The starting design is an 84-residue helical minibinder modelled against a cystatin domain-containing protein from the tapeworm family Diphyllobothriidae. Its second and fourth helices lie across a patch of the target where a helix meets several strands.

Target sequence: MPGGWRPLSQVEMNSETFREAVTASLEELGDESRGCCSYFLQKVLSGTQQTVAGVRYEWFMKVYPVLLSSNRGCAEVCNAASEETPTYSASAWVKPYADPKKVEVSVRQV

Starting design: MKVSKERALGIVKELLTGPVDGEKADKTIRIVTAIMFDNPDIAEDVVDYAEKKVKEAKKEYPEQAVLLDQLLFAVKVAFDWFSR

Predicted starting complex, target first:
């Protein structure tokens, strides 16, 4: 069937492929912080997937920072002072057949 | 906090004994992740034990199965980060 976007099923929500996508998005957030913090998943709120050459995901998640550095400004860079766990919008394209294997990600706070 | 393996597994046991609502699940994720972050040498043992306790909790509280699966997913995502 031609690829359309459909909601993530509970099976796919717990799949290793989706876990890889989420992990890659957290790594991207950490890289953007330039060593200030690591980011960890609180929960996935919702998402969709499209099965084309590989799997494409779009999802929303609650993600919290953990400061790695006491450098001035790191709390602001990571938004670590917020009492609410921030929400992020993320997308990924998992291409297991690629050489080298790639997970292309985009993530932004909403 | 640095803890022994025995202490860490005891903490996981306490967190996953009894009913788990959304607030307790959120707290559990943060505590287990912090234990793995501070004690990387035992992180795999912690995740394996958490998976065991989640399976047990799902049998006792089947109405919480989706919440418990999401909790374990978040813990496994954290473990993958530490394994890189």
């Amino acid at each position: 069937m031609p690829g359309g976007w459909r909601p993530l099923s509970q099976v796919e929500m717990n799949s290793e492929t989706f876990r890889e996508a989420v992990t890659a998005s957290l790594e991207e957030l950490g890289d953007e912080s330039r060593g200030c913090c690591s980011y960890f998943l609180q929960k996935v709120l919702s998402g969709t997937q499209q099965t084309v050459a590989g799997v494409r995901y779009e999802w929303f998640m609650k993600v919290y920072p953990v400061l790695l550095s006491s450098n001035r400004g790191c709390a602001e860079v990571c938004n670590a002072a917020s009492e609410e766990t921030p929400t992020y919008s993320a997308s990924a394209w998992v291409k297991p057949y690629a050489d080298p294997k790639k997970v292309e990600v985009s993530v932004r706070q909403v | 906090m640095k803890v022994s393996k025995e202490r860490a597994l005891g903490i996981v046991k306490e967190l996953l004994t009894g009913p788990v609502d959304g607030e307790k699940a959120d707290k559990t994720i943060r505590i287990v992740t912090a234990i793995m972050f501070d004690n990387p040498d035992i992180a795999e043992d912690v995740v394996d034990y958490a998976e065991k306790k989640v399976k047990e909790a799902k049998k006792e509280y089947p109405e919480q199965a989706v919440l418990l699966d999401q909790l374990l997913f978040a813990v496994k995502v954290a473990f993958d980060w530490f394994s890189r």

On the binder's fourth helix, Phe73 nestles among target Met13, Asn14, Phe18, Arg19, Val22 and Leu41, with binder Ala74 and Val77 alongside. Binder Ala78, Trp81 and Phe82 gather around target Phe40, while binder Asp80 and Arg84 form salt bridges with target Arg19 and Glu27, respectively. On the second helix, Asp26 and Arg30 hydrogen-bond to target Gln42, Thr33 rests on target Phe40, and Phe37 meets target Leu68. All structures and outcomes here are computed rather than measured, so real binding may differ.

The first design changes binder Trp81 to Val and Phe82 to Leu, and is predicted to bind far worse. Both original rings lie against target Phe40, and Trp81 also reaches target Ser38. With the smaller side chains, the binder cannot be placed reliably. Too little cover over Phe40 is a plausible cause, though this pair does not show which edit matters more.

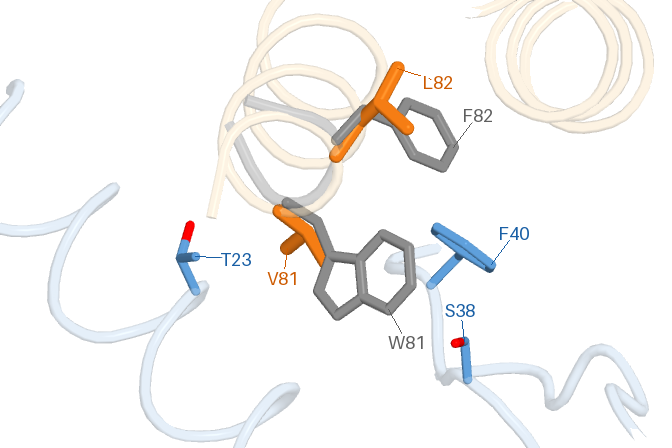
Binder Trp81 to Val and Phe82 to Leu are overlaid on the earlier pose, with old side chains in gray, new ones in orange, and target Thr23, Ser38 and Phe40 in blue. Each close-up shows one of several predicted models, with close polar atoms joined by dashes; a bond that most other predictions lack is treated as absent in the text.

With binder Lys76 to Arg and Asp80 to Pro, predicted affinity is far lower than for the start, and no dependable complex emerges. Both positions originally face target Arg19. Arginine preserves the positive charge that Lys76 holds near it, while proline removes the compensating negative charge. Proline also lacks the backbone hydrogen that a helix needs, so it may distort this stretch of the binder.

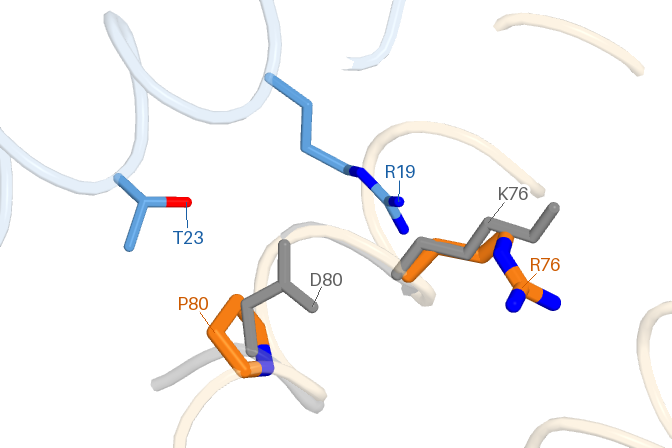
Binder Lys76 to Arg and Asp80 to Pro appear in the earlier pose beside target Arg19 and Thr23.

Changing binder Asp26 to Gln and Asp80 to Tyr gives a design that scores far below the start. The aspartates form salt bridges with target Lys43 and Arg19, respectively, and neither replacement is charged. Losing an electrostatic anchor on each helix could explain why the binder's position becomes uncertain.

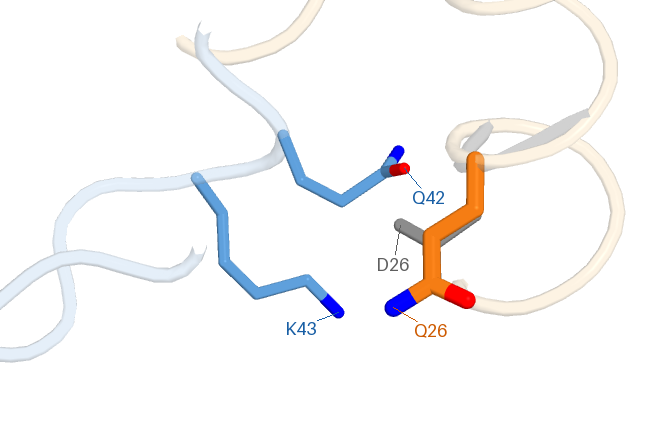
Binder Asp26 to Gln is set in the earlier pose near target Gln42 and Lys43.

Binder Thr33 to Tyr, together with Asp80 to Lys, underperforms the start by a wide margin in silico and yields no trustworthy pose. Tyrosine may be too bulky for the spot where threonine meets target Phe40, and lysine would turn attraction to target Arg19 into repulsion. Asp80 looks worth keeping, but each of these replacements comes with a second edit, so its own contribution is unresolved.

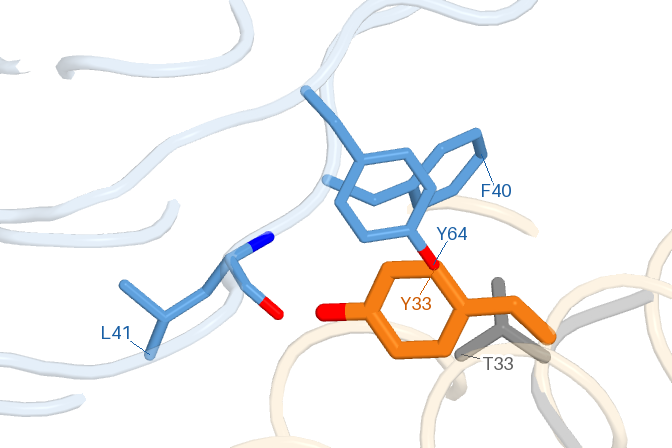
Binder Thr33 to Tyr is superimposed on the earlier pose with target Phe40, Leu41 and Tyr64.

The next design carries binder Gly22 to Glu and Ala78 to Asn, and is expected to be a much stronger binder than the start. Where alanine touches only target Phe40, asparagine also lies against target Leu41 and hydrogen-bonds to its backbone. An amide side chain is well suited to pairing with the exposed backbone of a strand. Elsewhere, binder Phe37, Trp81 and Arg84 gain contact with target Val66, Glu27 and Thr23, respectively, while binder Asp80 loses its packing against target Arg19.

Position 22 has no consistent target contact on either side of this comparison, although glutamate generally suits a helix better than glycine. The contacts point toward Asn78, but either edit may contribute. Both are carried forward into the working design, the best so far and the base for further edits.

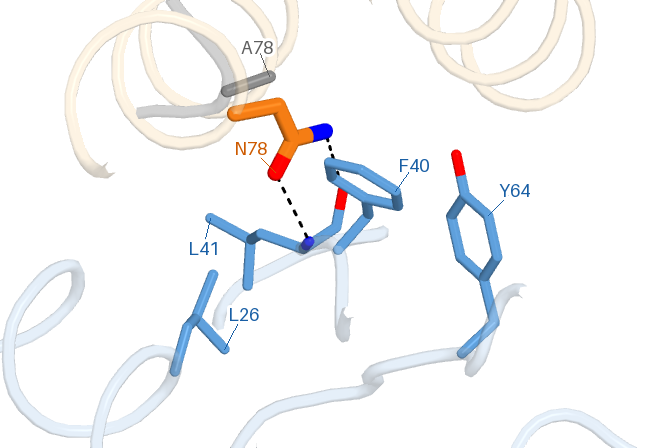
Binder Ala78 to Asn is shown with target Leu26, Phe40, Leu41 and Tyr64.

Binder Phe82 to Leu, now on its own, is predicted to bind better and joins the working design. Leucine keeps the contact with target Phe40, while neighboring binder Trp81 trades its contact with target Ser38 for a hydrogen bond to the backbone of target Tyr39. The smaller side chain may give the tryptophan room to settle. This also casts suspicion on Trp81 to Val in the first design, although the surrounding sequence has since changed.

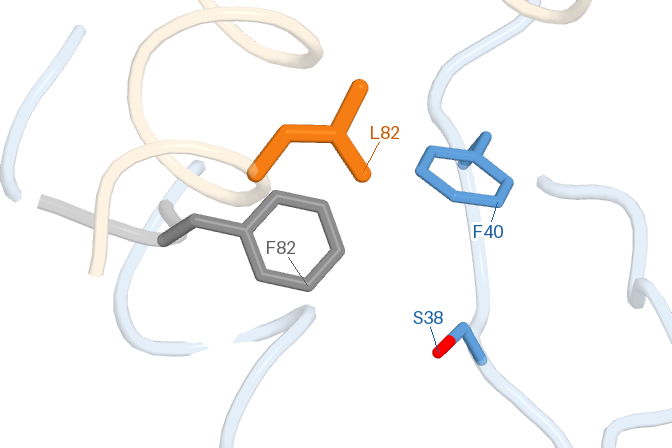
Binder Phe82 to Leu appears beside target Ser38 and Phe40.

A design with binder Phe73 to Asp and Ala74 to Phe scores far below the working design and has no reliable placement. The first edit puts a charge where a ring fills a largely hydrophobic pocket, whose contacts now include target Val44. The second adds bulk where a methyl group already meets target Leu41. Either could disrupt the fit.

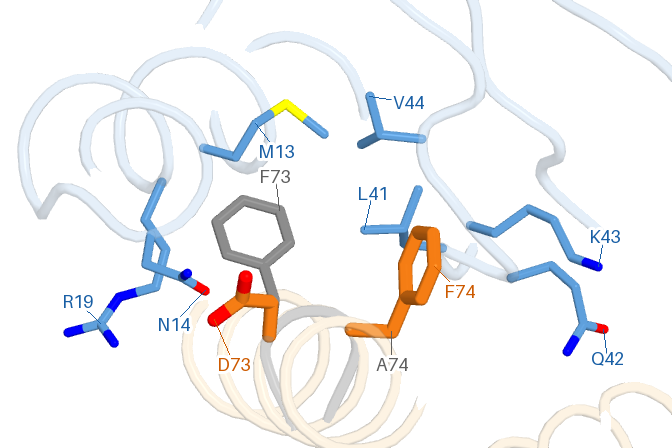
Binder Phe73 to Asp and Ala74 to Phe are laid onto the earlier pose among target residues including Met13, Arg19, Leu41 and Val44.

For binder Asn78 to Asp, predicted affinity is lower. Aspartate has nearly the same shape and retains both the contact with target Phe40 and the hydrogen bond to the backbone of target Leu41, but it no longer packs against Leu41. A charged group is harder to strip of water than a neutral amide, which may count against it between these hydrophobic residues.

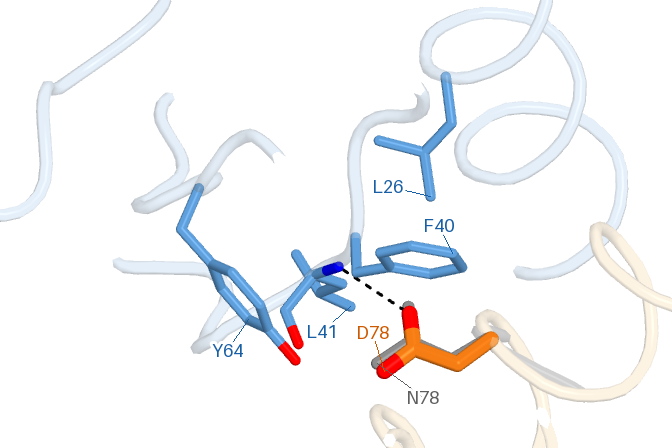
Binder Asn78 to Asp is drawn with target Leu26, Phe40, Leu41 and Tyr64.

Changing binder Ala57 to Leu leaves predicted affinity about the same. The position lies on the third helix, and neither side chain makes lasting contact with the target, so the added hydrophobic surface presumably has nothing to offer the interface. The working design keeps alanine.

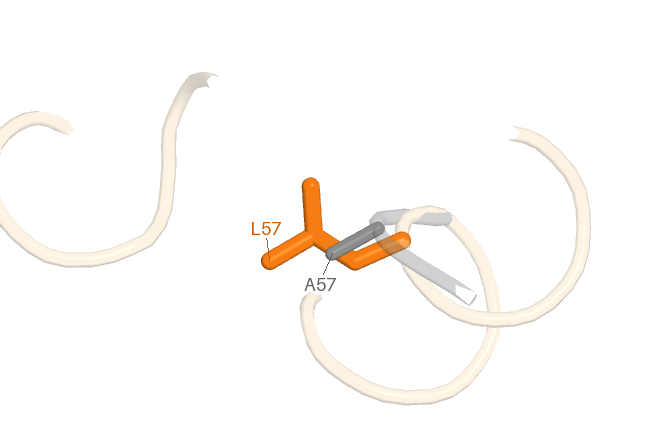
Binder Ala57 to Leu is shown with no target residue near enough to draw.

Binder Val77 to Lys is expected to give a much weaker binder. Valine fits against target Arg19, Val22 and Leu41, a setting that would offer lysine a like charge and hydrophobic neighbors. Probably for that reason, the modelled binder adopts a different pose, with Lys77 touching target Leu67 and Ala80 and hydrogen-bonding to the backbone of target Ala80 and Ser82. These new bonds evidently do not make up for the original fit.

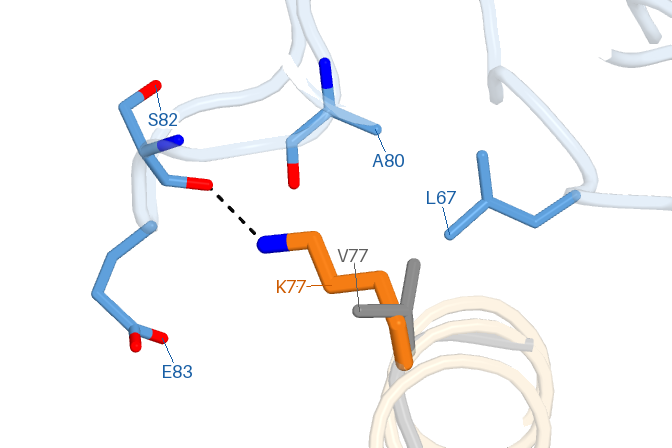
Binder Val77 to Lys is shown near target Leu67, Ala80, Ser82 and Glu83, with the earlier binder laid onto this design's pose.

The combination of binder Phe73 to Met and Arg84 to Gly underperforms the working design in silico. Methionine still reaches target Phe18, Arg19, Leu41 and Val44 but misses Met13, Asn14 and Val22, suggesting a partly filled pocket. At the binder's tip, glycine gives up the salt bridge to target Glu27 and the contact with target Thr23. The cost cannot be divided between the edits.

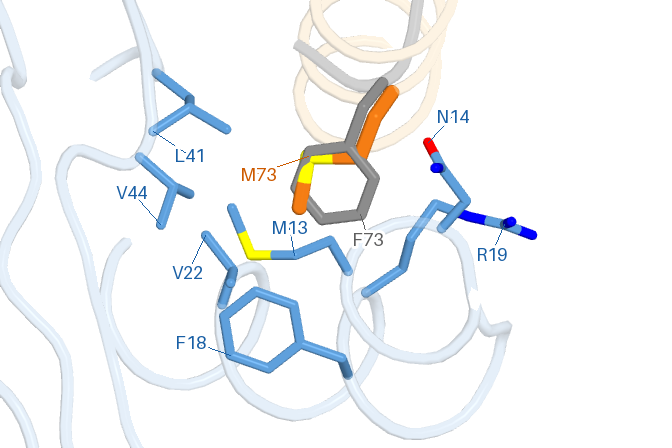
Binder Phe73 to Met appears among target Met13, Asn14, Phe18, Arg19, Val22, Leu41 and Val44.

With binder Asp69 to Leu, the design is predicted to bind far worse. This fourth-helix aspartate only grazes target Asn14, and leucine merely brushes target Gln10 and Asn14, so the local contacts do not explain the drop. Among the changes farther away, binder Arg30 loses its hydrogen bond to target Gln42 and binder Arg84 leaves target Thr23, which hints at an indirect effect.

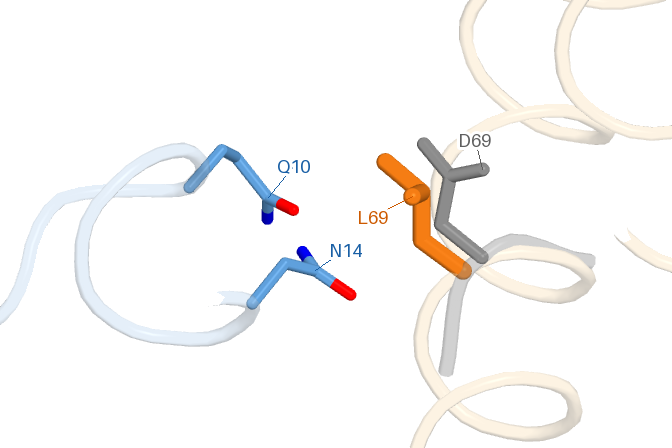
Binder Asp69 to Leu is shown near target Gln10 and Asn14.

Pairing binder Asp26 to Gln with Thr33 to Trp makes predicted affinity much lower. Glutamine keeps the backbone hydrogen bond and packing with target Gln42 but loses the salt bridge to target Lys43. Tryptophan reaches target Val66 as well as Phe40, and binder Arg30 picks up contacts too. However, binder Phe37 and Trp81 both come off target Phe40, and Phe37 also leaves target Leu68. The large ring may displace useful neighbors, though the missing charge could matter as well.

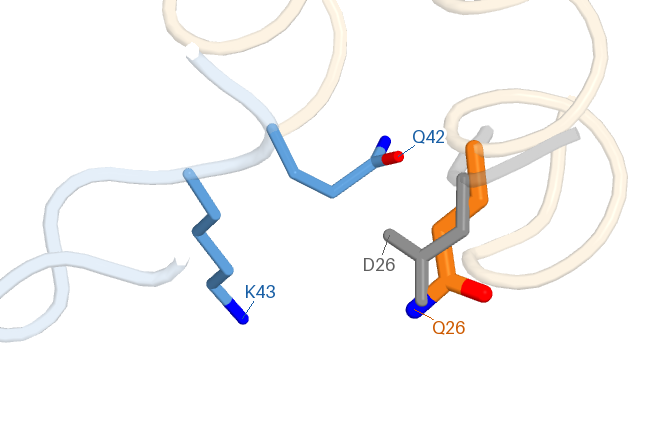
Binder Asp26 to Gln is drawn beside target Gln42 and Lys43.

Binder Phe73 to Asp, made alone, scores far below the working design. The ring's broad contact with target Met13, Phe18, Val22, Leu41 and their neighbors gives way to a complex that cannot be modelled with confidence. This edit is therefore damaging even without Ala74 to Phe, probably because a short, charged side chain neither fills the pocket nor tolerates burial there.

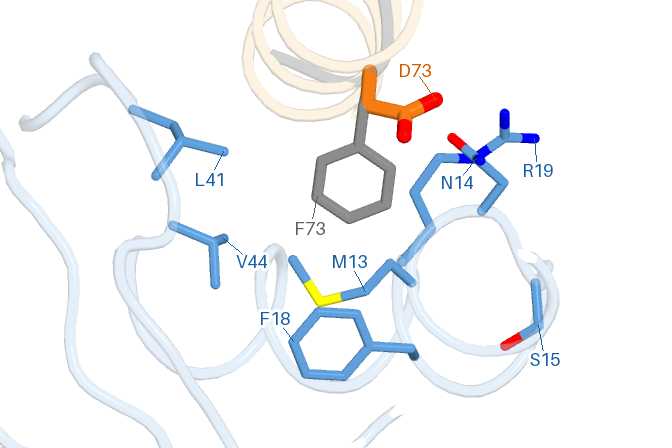
Binder Phe73 to Asp is overlaid on the earlier pose with target residues including Met13, Phe18, Arg19 and Leu41.

A design with binder Val66 to Leu and Asp69 to Ala is expected to be a far weaker binder. The original residues skim target Gln10 and Asn14, respectively. After the edits the pose shifts: both new side chains meet target Phe40, and binder Leu66 also touches target Val66 and Leu68. Binder Phe37 loses target Phe40 and Leu68, and binder Arg30 loses its hydrogen bond to target Gln42. A more hydrophobic rim may compete for the patch that other binder residues normally cover.

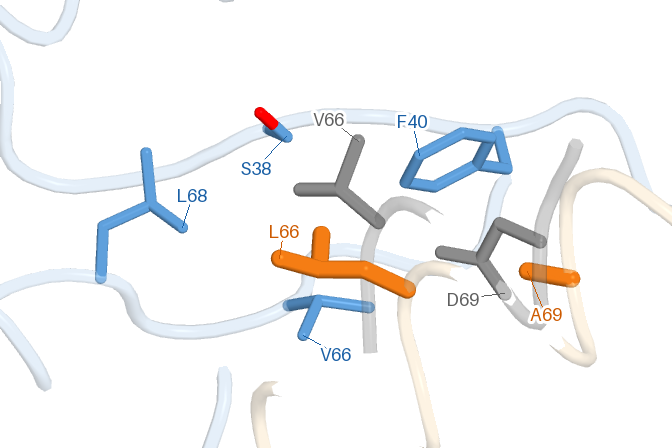
Binder Val66 to Leu and Asp69 to Ala appear with target Ser38, Phe40, Val66 and Leu68, with the earlier binder laid onto this design's pose.

Binder Asn78 to Met is predicted to bind much worse. Methionine still lies against target Phe40 and Leu41, but the hydrogen bond to the Leu41 backbone is gone. Binder Trp81 also slides from target Leu26 and Glu27 toward Thr23 and Ser38, and binder Phe37 loses target Leu68. Taken with the aspartate result, this suggests that position 78 is best served by a side chain that is compact, neutral and able to hydrogen-bond.

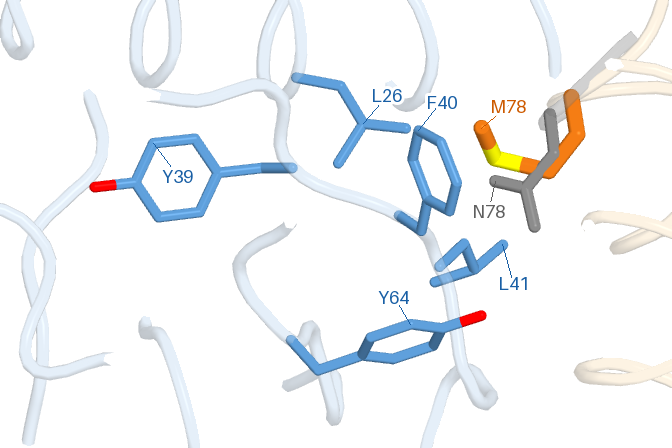
Binder Asn78 to Met is shown with target Leu26, Tyr39, Phe40, Leu41 and Tyr64.

The best design overall carries Gly22 to Glu, Ala78 to Asn and Phe82 to Leu: MKVSKERALGIVKELLTGPVDEEKADKTIRIVTAIMFDNPDIAEDVVDYAEKKVKEAKKEYPEQAVLLDQLLFAVKVNFDWLSR

Its predicted affinity is far higher than that of the start, and its interface is modelled with confidence. In this model binder Glu22 joins Asp26 in forming a salt bridge to target Lys43, a contact that is not consistently present when the edit first appears.

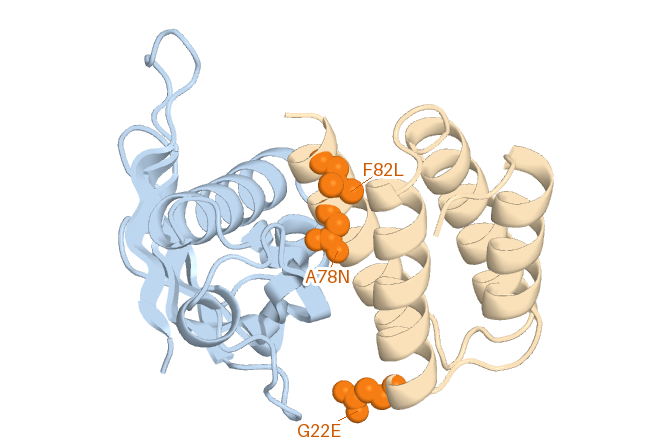
The whole complex is shown with the target in pale blue, the binder in pale orange, and side chains that differ from the start as orange spheres.

Against this target, the predictions favor a hydrophobic center carried by the binder's fourth helix: an aromatic ring at 73 for the pocket around target Phe18 and Val22, a compact nonpolar residue at 77, and tryptophan at 81 with leucine at 82 over target Phe40. They favor a neutral amide at binder position 78 to pair with the backbone of target Leu41. Around this center, the preferred design has acidic residues facing target Lys43 and Arg19 and an arginine facing target Glu27, although the evidence for these comes from paired edits. The predictions argue against charge at binder positions 73, 77 and 78, methionine at 78, and a nonpolar replacement for Asp69, and more tentatively against bulky rings at 33 and proline within the fourth helix.